A glutamate on a beta strand, offering its negative charge to any partner, marks this site on a putative MarR family transcriptional regulator from Rhodococcus. Nearby lie a proline, valines and an arginine-bearing helix.

Target sequence: MERSRGLPTDRPAVGQLLVRLLHEFRRELSEPMAARGYGDIRPPHLQIFGNIGWDGRRLTEIAARAELSLSAASELINDLEELGYVERVPDARDRRAKLVVPTVRGRQALQDAAVRVAEIERHWGSLVGHDRFDDACYLLSSLLDELNPEGR

Starting 80-residue minibinder: SKKMTPEEYAAFRQEENKKFSKQMKAATNILIDEYYKEAEAAGDDEELRDKLYAKFMNNRDSAQQELFDSWRDKLDKAAQ

A model of the two together, with the target as the first chain:
Amino acid sequence: MERSRGLPTDRPAVGQLLVRLLHEFRRELSEPMAARGYGDIRPPHLQIFGNIGWDGRRLTEIAARAELSLSAASELINDLEELGYVERVPDARDRRAKLVVPTVRGRQALQDAAVRVAEIERHWGSLVGHDRFDDACYLLSSLLDELNPEGR
Amino acid sequence: SKKMTPEEYAAFRQEENKKFSKQMKAATNILIDEYYKEAEAAGDDEELRDKLYAKFMNNRDSAQQELFDSWRDKLDKAAQ
């Protein structure tokens, strides 16, 4: 009937694989980023940057894109603003509105993080074989697409 | 002559980040105030208002680049 209801015995279950790999990824990202002067932010703050956009967005748009409550997005953006990674500036299209835009420091941090992520992927690929690593990443991407087809 | 400990460097970095953040906020606020005055004087001239906004954003980026370069240089020197 159900031979697969138990957890794997020869590898971690998928949830533990994901948690442990995320820990390794964050460690390999955070230490070099801290050495470059970005140690005052944490990986979740870096991830919200992708929802701000290069030219900025209103906080409500950022929250919707990040699938966060307005309150949670506001707290992360306030942290980043206090640390000097983003600012609120006037919106040219609506004088009563503000945009959250990256500062020069924020844009540089995103660029430096992108470089470091590429280095991590090269390193991990060298450990298990680049083609095998790429295949695994495409498998994970395909799984995410199936779990969340076009932004549920 | 002697290197900072990791703890000393972390404290130095935190203080420099605070100074940098304050300097950027002050520079941006000056430029926002200038933009509001110029935009008010431009009234409903949309073409002029667009040029004034682009000027504001360009001046913001330039001022921040100068502050960022100085901040990065201080951190790089302290890490040696």
């Amino acid at each position: 009937m159900e031979r697969s209801r138990g957890l794997p015995t020869d590898r971690p279950a998928v949830g533990q694989l994901l948690v442990r790999l995320l820990h390794e990824f964050r460690r390999e990202l955070s230490e070099p980023m801290a050495a470059r002067g970005y140690g005052d932010i944490r990986p979740p703050h870096l991830q919200i940057f992708g929802n701000i956009g290069w030219d900025g967005r209103r906080l409500t748009e950022i929250a919707a894109r990040a699938e966060l409550s307005l309150s949670a997005a506001s707290e992360l953006i306030n942290d980043l603003e206090e640390l000097g990674y983003v600012e609120r500036v006037p919106d040219a299209r609506d004088r009563r509105a503000k945009l959250v835009v990256p500062t020069v420091r924020g844009r540089q941090a995103l660029q430096d993080a992108a470089v470091r992520v590429a280095e991590i992927e090269r390193h991990w690929g060298s450990l298990v074989g680049h083609d095998r690593f790429d295949d695994a990443c495409y498998l994970l991407s395909s799984l995410l697409d199936e779990l969340n087809p076009e932004g549920r | 002559s002697k290197k900072m400990t990791p703890e000393e460097y972390a404290a130095f970095r935190q203080e420099e980040n605070k100074k940098f953040s304050k300097q950027m906020k002050a520079a941006t606020n000056i430029l926002i105030d200038e933009y509001y005055k110029e935009a008010e004087a431009a009234g409903d001239d949309e073409e002029l208002r667009d040029k004034l906004y682009a000027k504001f954003m360009n001046n913001r980026d330039s001022a921040q680049q100068e502050l960022f370069d100085s901040w990065r240089d201080k951190l790089d020197k302290a890490a040696q």

Two binder helices face the site, both reaching that glutamate, target Glu87. All structures and binding effects here are computed, not measured. Each trial mutates the reference, meaning the best design so far.

## Trial 1

Which better describes the Arg60Asn + Trp71Thr variant: a stronger binder than the reference, or a weaker one?

Result: A much weaker one, by prediction. Binder Arg60 had formed a salt bridge with target Glu87 and a hydrogen bond to the Pro102 backbone, while Trp71 lay against target Arg105. No reliable complex emerges, perhaps because the shorter replacements cannot reach these partners.

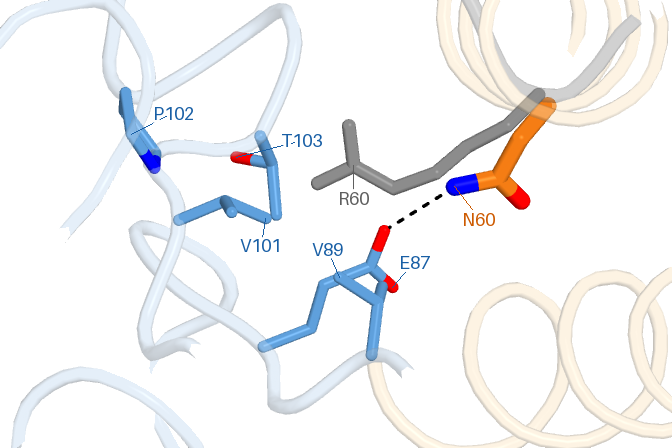
Arg60Asn near target Glu87 and Pro102, with the old side chain gray, the new one orange and target residues blue. Each close-up shows one of several predicted models, with close polar atoms joined by dashes; a bond that most other predictions lack is treated as absent in the text.

## Trial 2

Does the Gln64Tyr + Phe68Asn variant bind less or more avidly than the reference?

Result: Far less avidly, as modelled. On the binder's second helix, Gln64 had hydrogen-bonded to target Glu87 and the Val104 backbone, and Phe68 had covered target Val104, Arg105 and Gln108. The variant docks unconvincingly; tyrosine may crowd a polar spot, while asparagine offers little nonpolar surface.

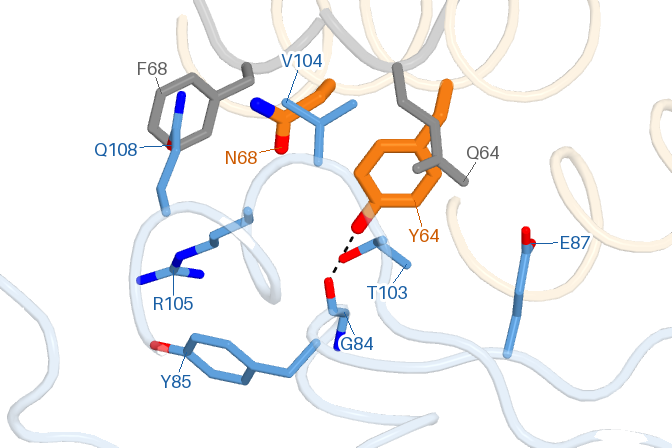
Gln64Tyr + Phe68Asn near target Glu87, Val104 and Arg105.

## Trial 3

Were the binder to carry Ser21Trp, how would it fare?

Result: Worse than the reference, the prediction says. Serine, on the first helix, had hydrogen-bonded to the backbone of target Glu82. Tryptophan bonds to the target's Glu81 backbone instead and leans on both glutamates, while binder Gln65 gains contact with target Val104. The extra contacts do not explain the decline, though bulk may be unwelcome here.

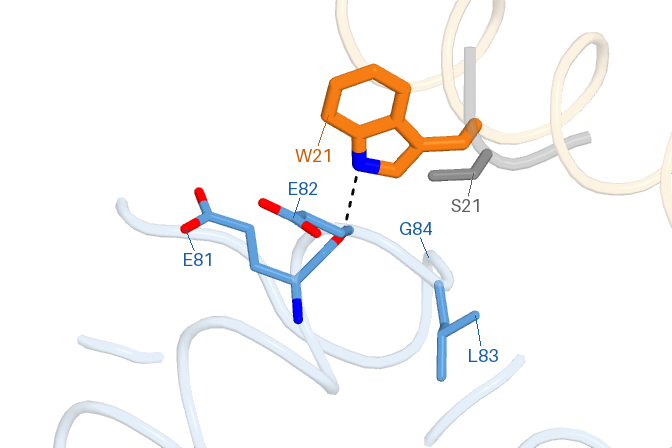
Ser21Trp beside target Glu81 and Glu82.

## Trial 4

Is Phe56Ser + Arg72Ala positive, negative or null for affinity?

Result: Strongly negative, by computation. Binder Phe56 had rested on target Val89 and Pro90, and Arg72 had hydrogen-bonded to target Tyr38. The variant cannot be placed with confidence. Losing an aromatic cover for nonpolar residues is a plausible cause, but neither mutation is tested alone.

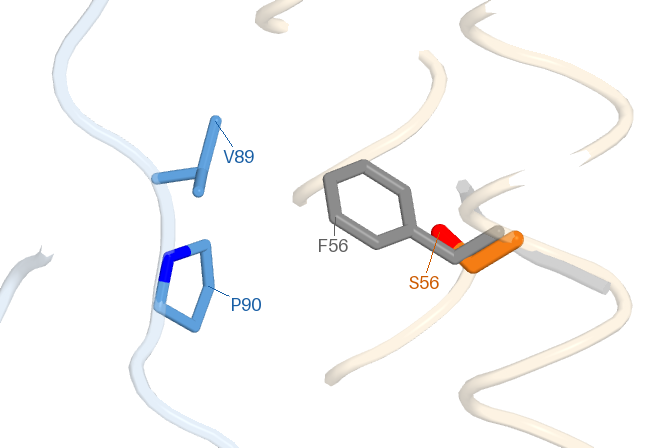
Phe56Ser, overlaid on the reference pose, near target Val89 and Pro90.

## Trial 5

Is the Ser21Ala variant a weaker or stronger partner for the target?

Result: Stronger, it appears from the prediction, and it becomes the reference. Alanine gives up the hydrogen bond to target Glu82 and only brushes that residue, Leu83 and Gly84. Its small size and preference for helices may outweigh a bond that water could equally supply.

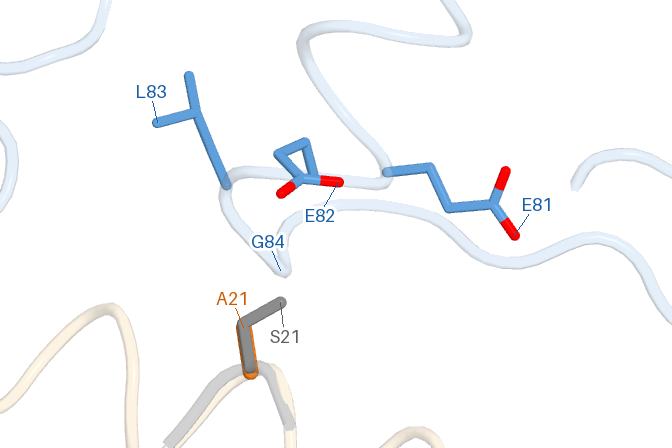
Ser21Ala beside target Glu82, Leu83 and Gly84.

## Trial 6

Which better describes Asn17Lys + Phe20Trp + Gln64Ile: stronger than the reference, or weaker?

Result: Far weaker in the model, with no dependable bound arrangement. Binder Asn17 had hydrogen-bonded to target Arg105, which Phe20 also touched. Lysine could repel that arginine, tryptophan could crowd it, and isoleucine cannot reproduce the side-chain hydrogen bonds of binder Gln64.

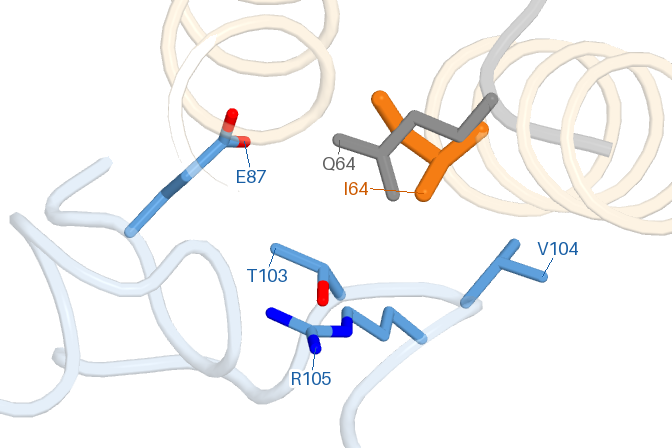
Gln64Ile, overlaid on the reference pose, near target Glu87 and Val104.

## Trial 7

Does the Ala21Gly variant bind less or more avidly?

Result: Less avidly, by prediction. Glycine grazes target Glu82, Leu83 and Gly84 just as alanine does, so the contacts offer no explanation. Its flexibility may loosen the binder's first helix.

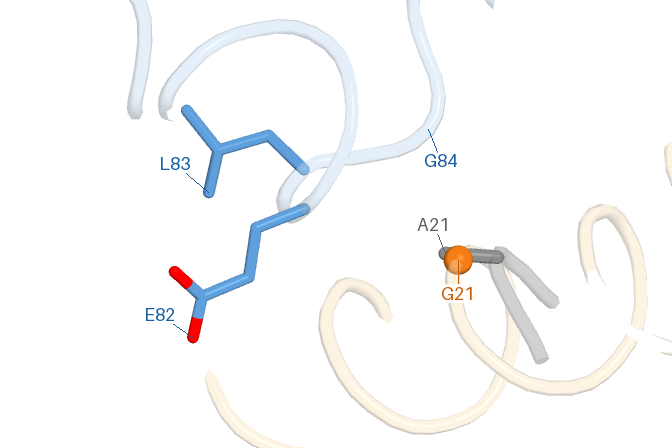
Ala21Gly beside target Glu82, Leu83 and Gly84.

## Trial 8

How would a binder carrying Arg49Glu + Gln64Leu + Phe68Leu fare?

Result: It is expected to fare much worse. Replacing binder Arg49 should ease repulsion from target Arg95, yet no credible complex forms. Any benefit is presumably swamped by losing the binder's Gln64 hydrogen bonds, its Phe68 ring over target Val104, or both.

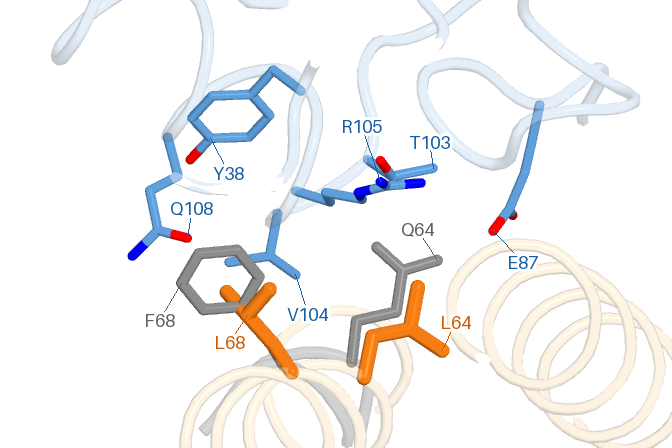
Gln64Leu + Phe68Leu near target Glu87, Val104 and Gln108.

## Trial 9

Does Ile32Phe + Gln64Met rate as positive, negative or null for affinity?

Result: Sharply negative, as computed, and the binding geometry is uncertain. Binder Ile32 had sat against target Pro90, where phenylalanine may be too large. Methionine approximates glutamine's length but lacks the amide that bonded to target Glu87. Every Gln64 replacement so far accompanies a large loss, always alongside other mutations.

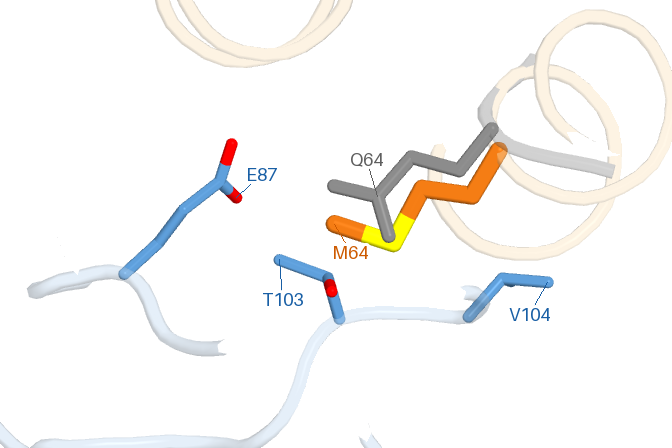
Gln64Met, overlaid on the reference pose, near target Glu87, Thr103 and Val104.

## Trial 10

Is the Phe68Tyr + Arg72Met variant a weaker or stronger partner?

Result: Stronger, the model suggests, and both mutations carry forward. Tyrosine keeps the ring against target Val104, Arg105 and Gln108. Methionine makes no lasting contact but removes a positive charge near target Arg36, while binder Arg13 stops resting on target Gly37. Either mutation could account for the gain.

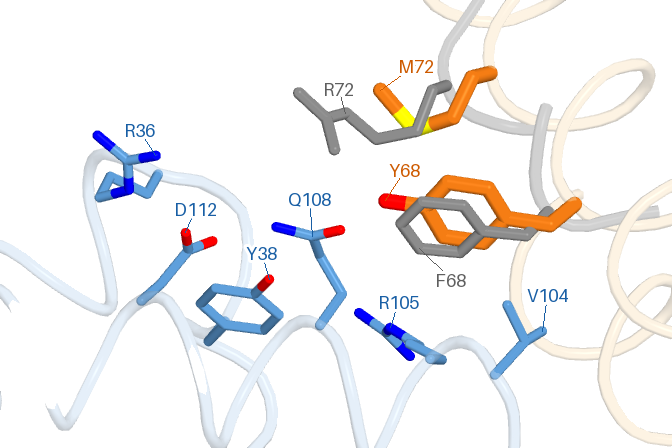
Phe68Tyr + Arg72Met near target Arg36, Tyr38, Val104 and Arg105.

## Trial 11

Which better describes Ile32Thr + Tyr53Val + Phe56Val: a stronger binder, or a weaker one?

Result: A far weaker one is predicted, without a trustworthy pose. Binder Ile32 and Phe56 had pressed against target Pro90, while Tyr53 hydrogen-bonded to its backbone and touched target Ala92. The smaller, beta-branched replacements probably uncover this patch and suit helices poorly.

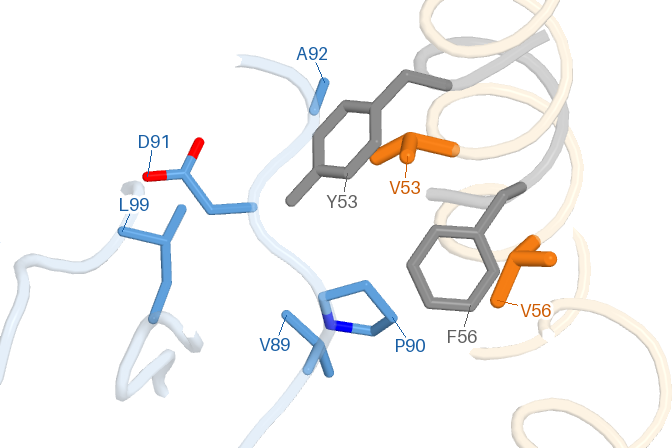
Tyr53Val + Phe56Val near target Val89, Pro90 and Ala92.

## Trial 12

Does the Arg13Gln variant bind less or more avidly?

Result: About equally avidly, by computation, so the reference stands. Binder Arg13 had hydrogen-bonded to the backbone of target Gly37 while sitting near the target's positive Arg105. Glutamine has no persistent contact; the lost bond and relieved repulsion may cancel.

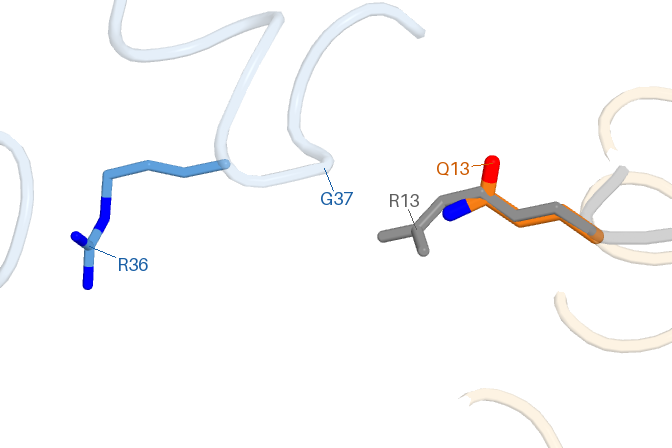
Arg13Gln near target Arg36 and Gly37.

## Trial 13

Were the binder to carry Met24Ile, how would it fare?

Result: On par with the reference, as predicted affinity goes, and it is not kept. Isoleucine retains methionine's contact with target Thr103 but loses Gly84, while binder Arg60 settles against target Glu87. Either nonpolar side chain seems adequate.

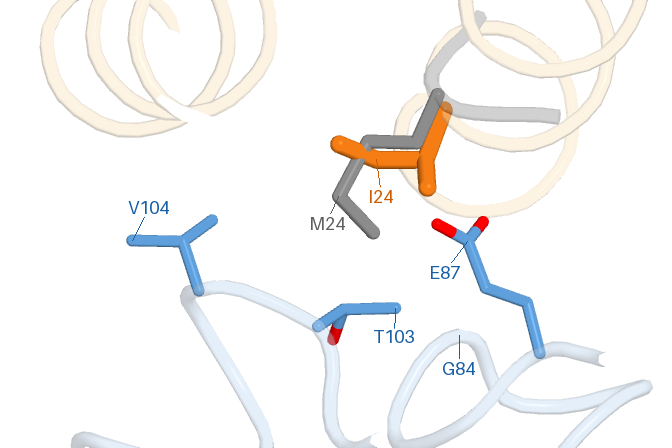
Met24Ile near target Gly84 and Thr103.

## Trial 14

Is Lys25Phe positive, negative or null for affinity?

Result: Heavily negative in the prediction, with no well-defined complex. Binder Lys25 had only skimmed target Glu81 and Glu87, so direct contacts explain little. A flexible positive side chain may suit these acidic surroundings better than a bulky ring.

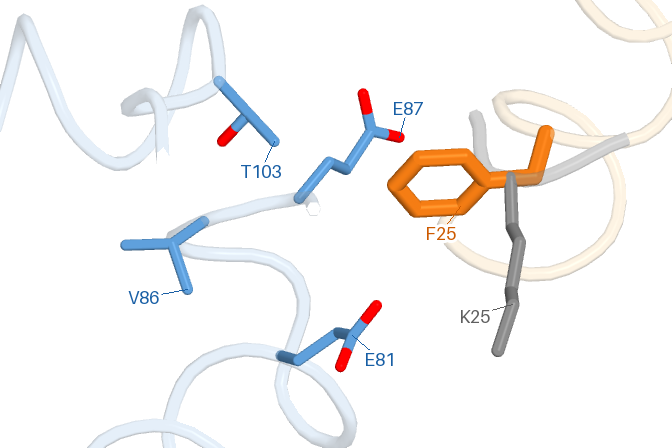
Lys25Phe, overlaid on the reference pose, near target Glu81 and Glu87.

## Trial 15

Is the Phe20Leu + Met24Ile + Met72Arg variant a weaker or stronger partner?

Result: Stronger, as modelled, and it becomes the reference. Leucine preserves contact with target Arg105, while isoleucine touches the target more lightly than methionine did. Restored Arg72 hydrogen-bonds to target Tyr38 and the Arg36 backbone, despite the like charge. Binder Asn17 gains hydrogen bonds to target Gly37, Asp40 and Arg105, and binder Trp71 leaves Arg105. This polar network may explain the gain, which cannot be assigned to one mutation.

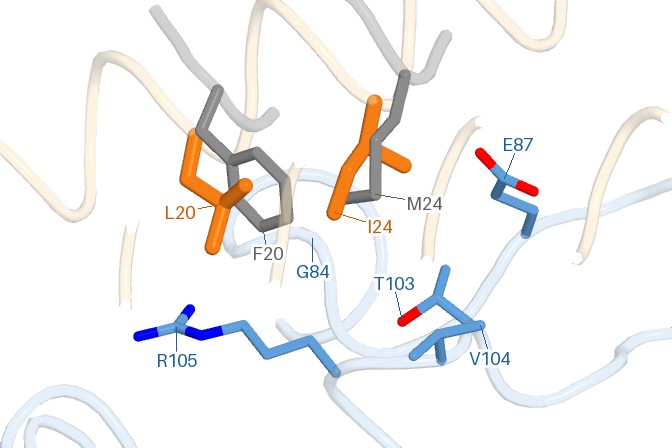
Phe20Leu + Met24Ile near target Gly84, Thr103 and Arg105.

## Trial 16

Which better describes Thr28Asn + Tyr36Leu + Arg72Asp: stronger than the reference, or weaker?

Result: Much weaker, by prediction, and no clear docking survives. Binder Thr28 had hydrogen-bonded to target Glu87, and Tyr36 to target Lys98 while touching Pro90. Leucine lacks tyrosine's hydroxyl, and aspartate, though opposite in charge to target Arg36, is probably too short to keep the bonds of binder Arg72.

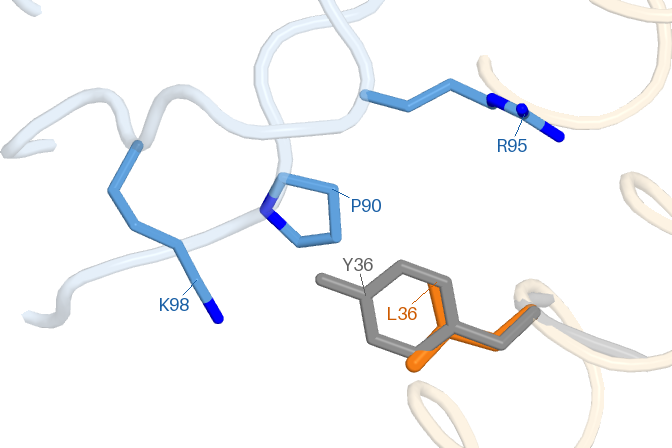
Tyr36Leu, overlaid on the reference pose, near target Pro90 and Lys98.

## Trial 17

Does the Arg60Gln variant bind less or more avidly?

Result: Far less avidly, the model indicates. The salt bridge to target Glu87 and bond to the Pro102 backbone vanish, and glutamine instead meets target Arg122, outside the site. Binder Asn17, Thr28 and Tyr36 also lose hydrogen bonds. Such disruption from one mutation suggests that Arg60 holds the binder in register.

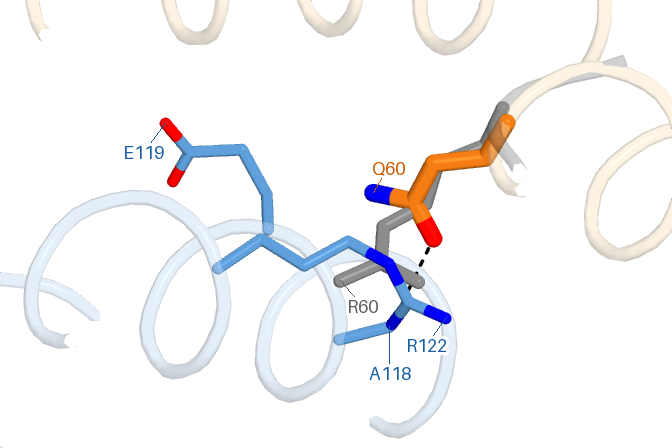
Arg60Gln, with the old binder overlaid on the new pose, near target Ala118, Glu119 and Arg122.

## Trial 18

How would a binder carrying Tyr36Trp + Gln65Ile fare?

Result: It is expected to match the reference, which stays unchanged. Tryptophan keeps contact with target Pro90 and trades the Lys98 hydrogen bond for contact with Arg95. Isoleucine rests on target Val104, which glutamine scarcely reached. Added packing may offset the lost bond.

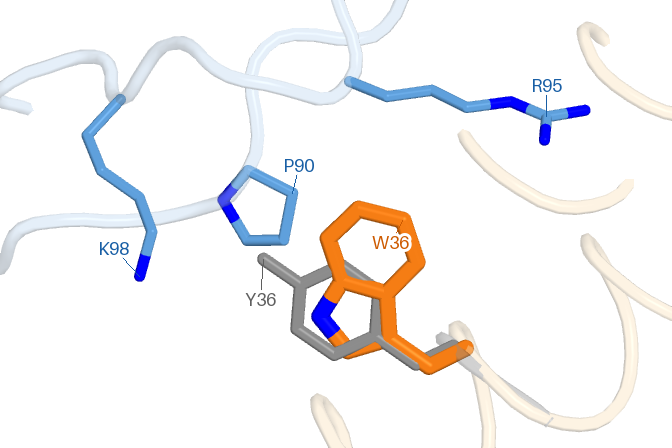
Tyr36Trp near target Pro90, Arg95 and Lys98.

## The best design

The trial 15 variant ranks highest and is predicted to bind far better than the start, from which it differs by Phe20Leu + Ser21Ala + Met24Ile + Phe68Tyr.

Final sequence: SKKMTPEEYAAFRQEENKKLAKQIKAATNILIDEYYKEAEAAGDDEELRDKLYAKFMNNRDSAQQELYDSWRDKLDKAAQ

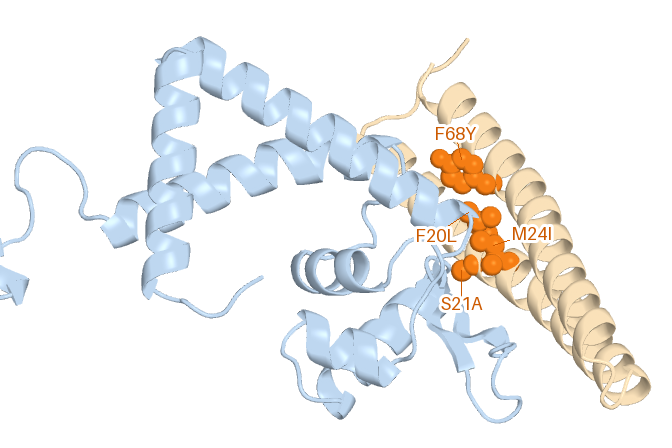
The final complex, with the target pale blue, the binder pale orange and side chains that differ from the start as orange spheres.

## What does this target want?

The predictions favor surrounding target Glu87 with polar partners: a long, positive Arg60, an amide at Gln64 and a hydroxyl at Thr28, of which only Arg60 is tested alone. They also favor covering the target's Val89 and Pro90 patch with nonpolar and aromatic side chains, here binder Ile32, Tyr35, Tyr36, Tyr53 and Phe56.

Elsewhere on the binder, they prefer alanine at 21 and an aromatic ring at 68 against target Val104, Arg105 and Gln108. Binder Asn17 and Arg72 add hydrogen bonds around the target's Gly37 loop, while binder positions 13, 24, 36 and 65 tolerate some change.

The predictions argue against tryptophan or glycine at 21, phenylalanine at 25 and a neutral residue at 60. On the evidence of combined mutations, they also disfavor replacing Gln64 or shrinking the side chains around target Pro90.